Client: My target is Immunity protein 53 from Leptospira, or possibly one domain of it: MKQEDIFNWLIQWYSNQCDGIWERENQINIYTVSNPGWTFKVGLKSTELENYEIESDLFETEETDWYFYFIRDSVYKASGDTSKLPILVEAFRSIWENKEFVFSSESETMFSWLMKWYESQCDGDWEHEYGIDINTKQDRGWQVKIEVNFTELDGVAIDHSLIQKGAGDWYSFSLKDGKFLAEGDPKKLRTILEKFKEIWMTYVDPEPRKN

The starting design is a 75-residue minibinder: GKLTKEQKEQMARFVYIFGKRIFKDPDLYKRIVKEIKDNPNFSVDDIRDLLDELDDGSDDDYDLFVDAFEVVANR

How does it sit on the target?

Consultant: Every structure and binding outcome here is a computed prediction, not a measurement. Binder helix 1 runs past the target's L58, E60, E63, W66 and N35, and its end and the following loop reach target H128 and E129. Binder helix 4 lies across the target's strands, meeting the aromatic rings of Y31, W66, F68 and F70 and the charges of R72 and K77.

Client: What's the likely effect of R21M with I22E?

Consultant: Likely a large loss in binding. In helix 1, binder R21 forms a salt bridge with target E63 and hydrogen-bonds to the backbone of target N35, which binder I22 also touches. The variant has no reliable predicted placement, and neither substitution can be blamed alone. The starting design remains the parent sequence, on which variants are built.

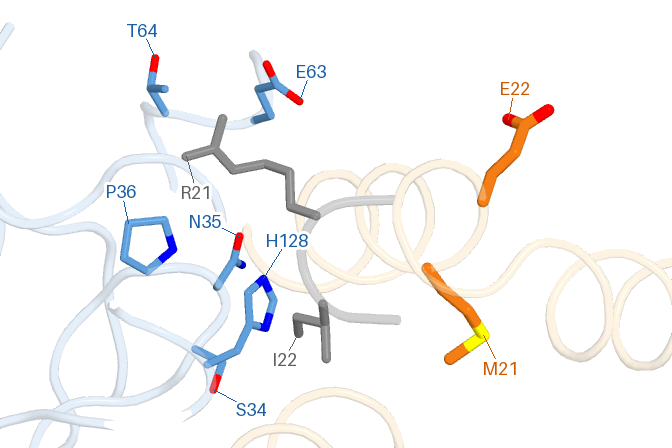
Binder R21M and I22E overlaid on the parent pose near target N35, E63 and H128, with old side chains gray, new ones orange and target residues blue. Only one of the repeated predictions is pictured each time, with dashes for its possible hydrogen bonds; the description keeps to bonds found in a majority of the models.

Client: Will the target be bound less tightly after I22Y?

Consultant: No, about equally tightly, by prediction. Binder I22 rests against target N35, whereas tyrosine finds no lasting partner, suggesting that this nonpolar contact contributes little. The parent sequence keeps I22.

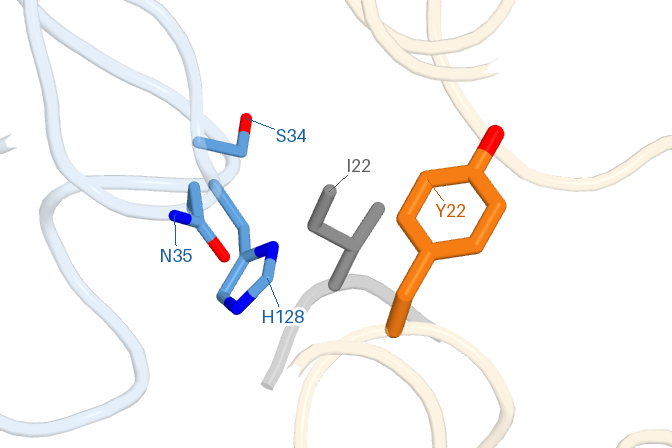
Binder I22Y beside target S34, N35 and H128.

Client: Tell me if F18Q compromises binding.

Consultant: It doesn't; it is predicted to strengthen it. The phenylalanine in helix 1 lies against target N35, E63 and W66. Glutamine still touches W66 and adds hydrogen bonds to N35 and the E63 backbone. Satisfying those polar groups probably outweighs the packing lost between binder D61 and target S34, and between binder L64 and target V33. F18Q joins the parent sequence.

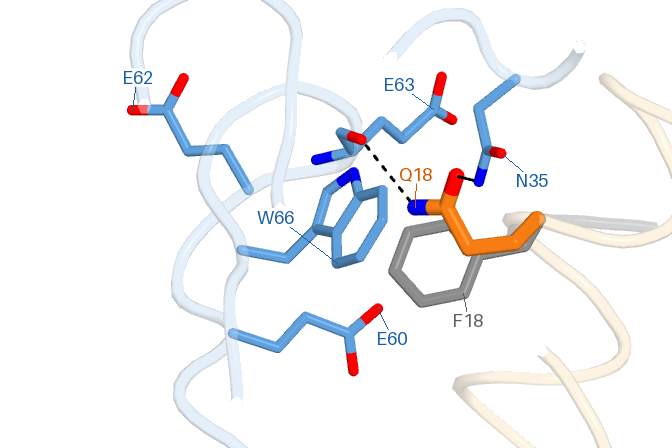
Binder F18Q among target N35, E60, E63 and W66.

Client: How does K20H alter the way the binder recognises the target?

Consultant: Predicted recognition is essentially unchanged. Binder K20, in helix 1, only grazes target E63, and histidine makes no persistent contact, so there seems little to lose. K20 stays.

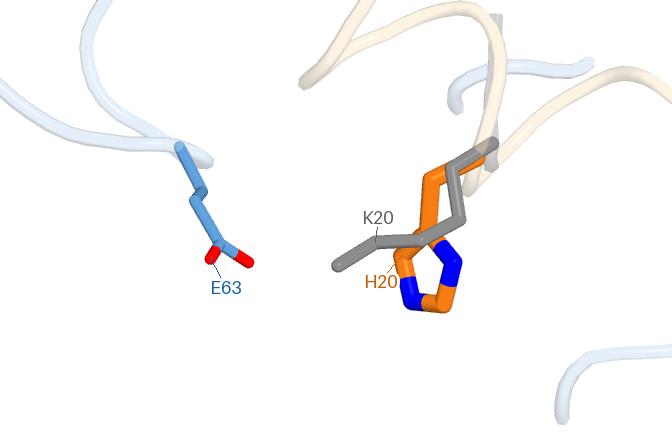
Binder K20H near target E63.

Client: Could you say whether the binder attaches better after N74R?

Consultant: No, it is expected to attach about as before. Binder N74, in helix 4, touches target E55. Arginine forms salt bridges with target E53 and E55, but also comes close to the target's positive R72. Attraction and repulsion may cancel, and the substitution is not kept.

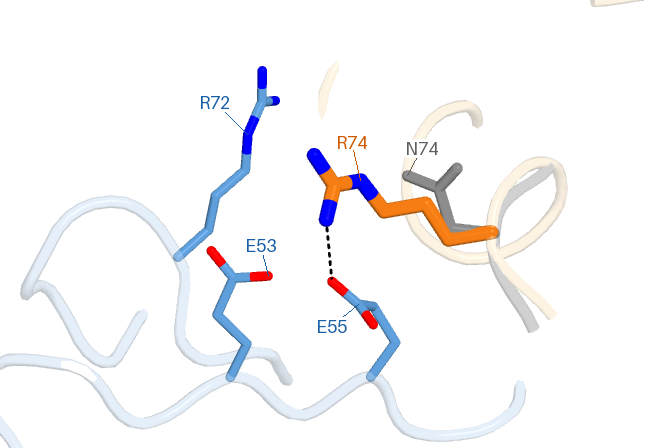
Binder N74R with target E53, E55 and R72.

Client: Before I put F14L on the order sheet, does it hurt binding?

Consultant: Yes, predicted binding suffers. In the parent sequence, F14 on helix 1 nestles against target L58 and W66, while the smaller leucine hardly reaches L58. Binder Q10 and Q18 also lose hydrogen bonds to the target backbone, although helix 4 regains some packing. The ring probably fills space that leucine cannot, so F14 stays.

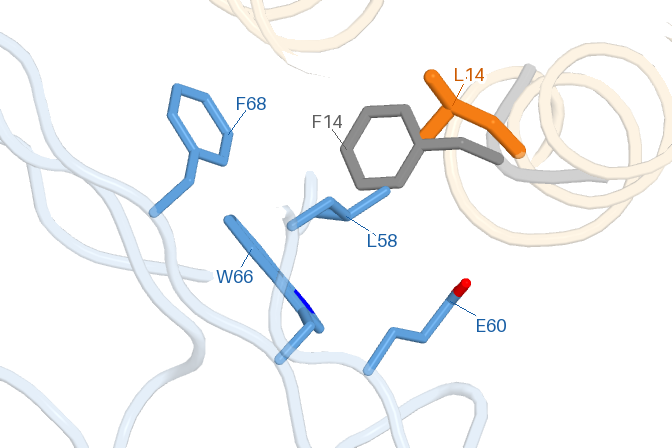
Binder F14L beside target L58, E60, W66 and F68.

Client: What effect is D60K likely to have?

Consultant: Likely a gain in binding. Either side chain at this helix 4 position leans on target Y31, but lysine adds a salt bridge to target D133. A long, positive side chain apparently suits that acidic neighbour better than a short, negative one. D60K is carried forward.

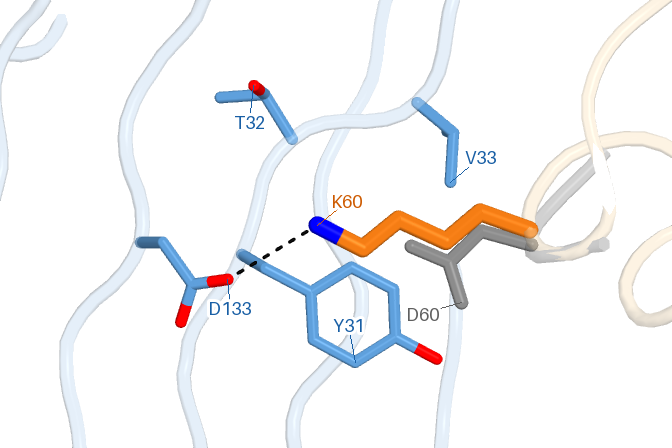
Binder D60K with target Y31, T32, V33 and D133.

Client: Will the target be held less tightly after I17A and Q18K?

Consultant: Yes, less tightly in the prediction. In helix 1, binder A17 still touches target E63. Binder K18 trades glutamine's hydrogen bond to target N35 for a salt bridge with target E60, while binder R13 loses its own bridge to E60 and binder F14 loses contact with target W66. Lysine may merely compete for an existing partner, though the smaller alanine could also contribute. Neither is kept.

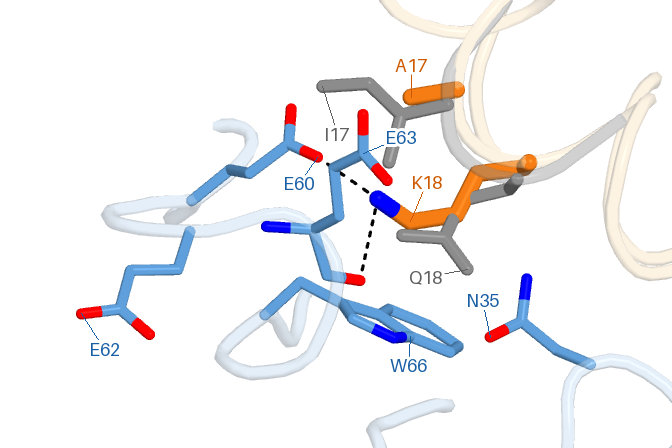
Binder I17A and Q18K near target N35, E60, E63 and W66.

Client: Tell me whether D67K with A68E compromises binding.

Consultant: Yes, predicted binding is severely compromised. In helix 4, binder D67 pairs with target K77 and lies against target F68 and F70, while binder A68 touches the F68 ring. No dependable pose emerges for the variant. Plausibly, lysine repels K77 and glutamate forces a charge against a nonpolar surface, but their effects can't be separated. The parent sequence stands.

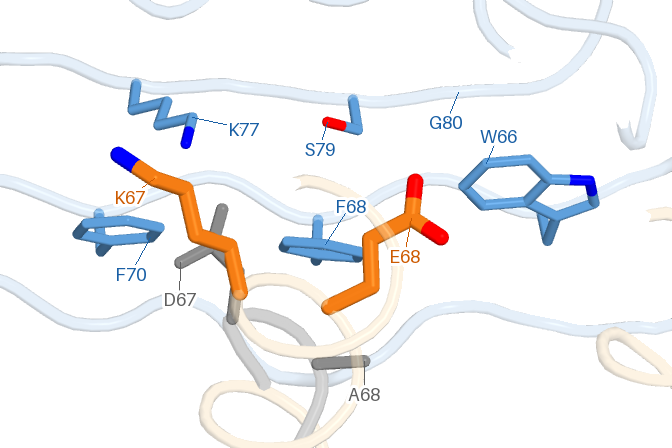
Binder D67K and A68E overlaid on the parent pose near target W66, F68, F70 and K77.

Client: How do L54A and G57L alter recognition of the target?

Consultant: Recognition is predicted to improve. Both are binder loop positions with no stable target contact before or after, and binder K24 even loses a salt bridge to target D125. The contacts don't explain the gain. Both substitutions enter the parent sequence.

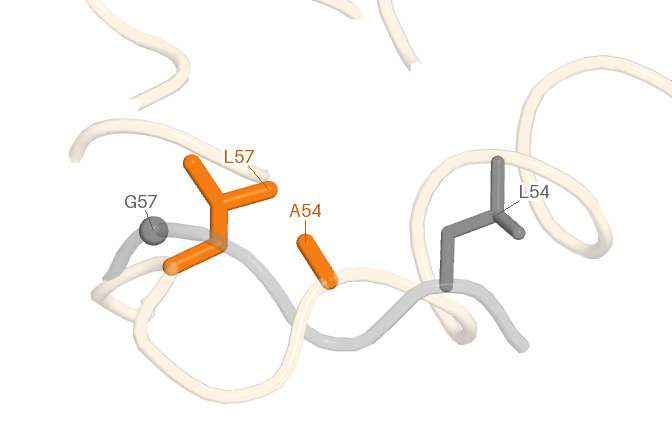
Binder L54A and G57L, with no target residue close enough to draw.

Client: Could you say whether Q18T with D61Y makes the binder attach better?

Consultant: No, it is predicted to attach far less well. Binder Q18 in helix 1 hydrogen-bonds to target N35 and the E63 backbone, and binder D61 in helix 4 to both the side chain and backbone of target S34. The variant can't be placed with confidence. Threonine may be too short, tyrosine too bulky, or both. Neither is adopted.

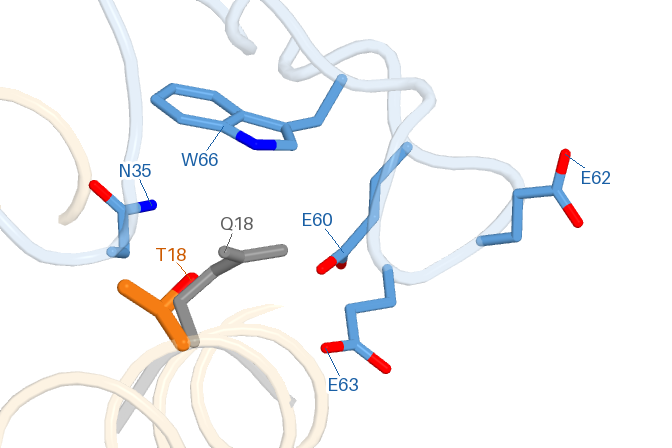
Binder Q18T overlaid on the parent pose near target N35, E63 and W66.

Client: Before I order L28F with L64F, does that pair hurt binding?

Consultant: Yes, binding is expected to suffer. Binder position 28, in helix 2, has no consistent target contact either way. In helix 4, binder L64 fits against target V33, W66 and F68; phenylalanine keeps both rings but exchanges V33 for target N35 and S79. Binder F14 also loses target W66. Extra bulk may disturb the shared packing, though L28F can't be excluded as a cause. Both leucines stay.

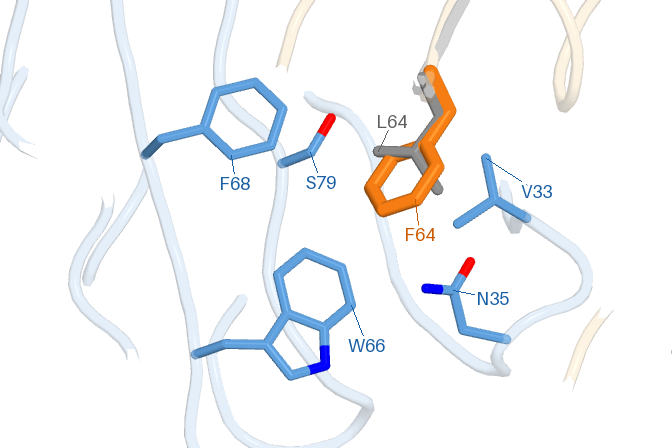
Binder L64F among target V33, N35, W66, F68 and S79.

Client: What's the likely effect of K24S and D61N?

Consultant: Likely no real change. Serine gives up the contact with target H128 and the salt bridge with target E129 that K24 makes from the binder's loop. Binder N61 preserves aspartate's hydrogen bonds to target S34, suggesting that they matter more than the charge. The parent sequence is unchanged.

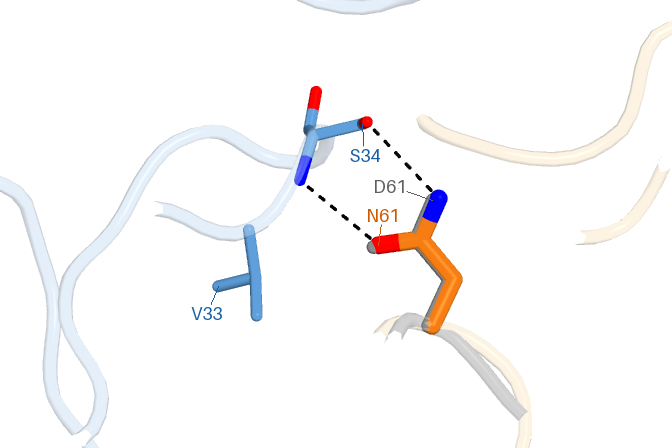
Binder D61N beside target V33 and S34.

Client: Will the target be bound less tightly after I22N and I47L?

Consultant: No, more tightly, as modelled. Like isoleucine, binder N22 touches target S34 and N35, but it also hydrogen-bonds to N35 and, through its own backbone, to target H128. Binder Q18 gains a hydrogen bond to target W66. Binder position 47, in helix 3, has no lasting target contact either way. The richer polar network is a plausible cause, though I22N isn't isolated. Both are carried forward.

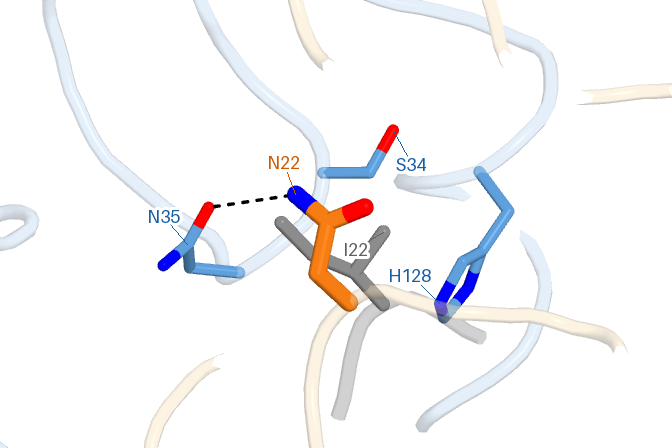
Binder I22N with target S34, N35 and H128.

Client: Tell me if R21S with R75I compromises binding.

Consultant: Yes, computed binding is compromised. Binder S21 hydrogen-bonds to target E63 but loses arginine's hold on target N35, and binder N22 and K24 lose contacts with target H128. At the binder's tail, I75 drops arginine's contact with target D57. Either loss could matter, and both arginines stay.

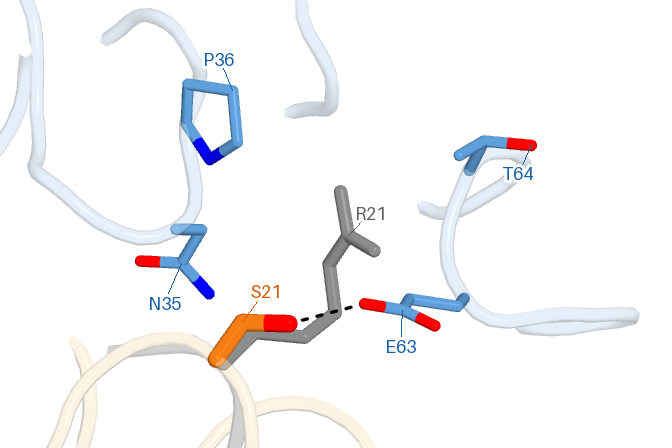
Binder R21S near target N35, P36, E63 and T64.

Client: Which design comes out best overall?

Consultant: The one carrying F18Q, I22N, I47L, L54A, G57L and D60K. It is predicted to bind far better than the start, with a confidently modelled interface. Its sequence is: GKLTKEQKEQMARFVYIQGKRNFKDPDLYKRIVKEIKDNPNFSVDDLRDLLDEADDLSDKDYDLFVDAFEVVANR

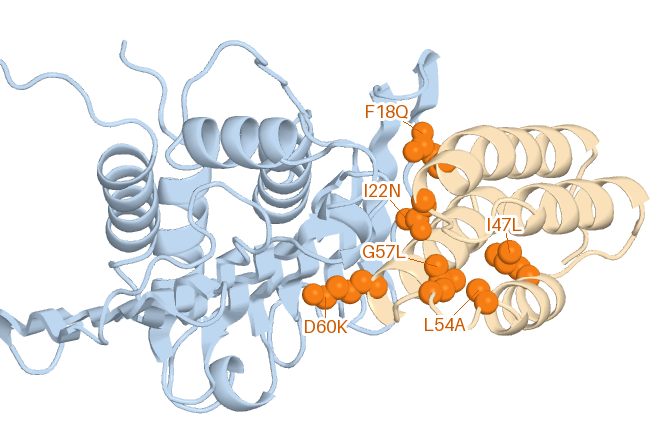
The whole final complex, with the target pale blue, the binder pale orange and side chains that differ from the start as orange spheres.

Client: So what does this target want from a binder?

Consultant: The predictions favor a closely fitted nonpolar centre with matched polar groups around it. Over target L58, W66, F68 and F70, that means an aromatic ring at binder position 14 and, apparently, leucine at 64 and a small residue at 68, alongside binder V71 and V72. Around target S34 and N35, they favor hydrogen bonding: amides at binder positions 18 and 22, arginine at 21, and aspartate or asparagine at 61. Charges fare best facing their opposites, with binder K60 toward target D133 and binder D67 toward target K77.

They argue against shrinking binder F14 and, less certainly because the substitutions come in pairs, against enlarging L64 or D61, replacing R21, putting lysine or threonine at 18, or reversing the charge at 67 while adding one at 68. An extra salt bridge is no guarantee of better predicted binding, particularly when it sits beside a like charge or takes a neighbour's partner.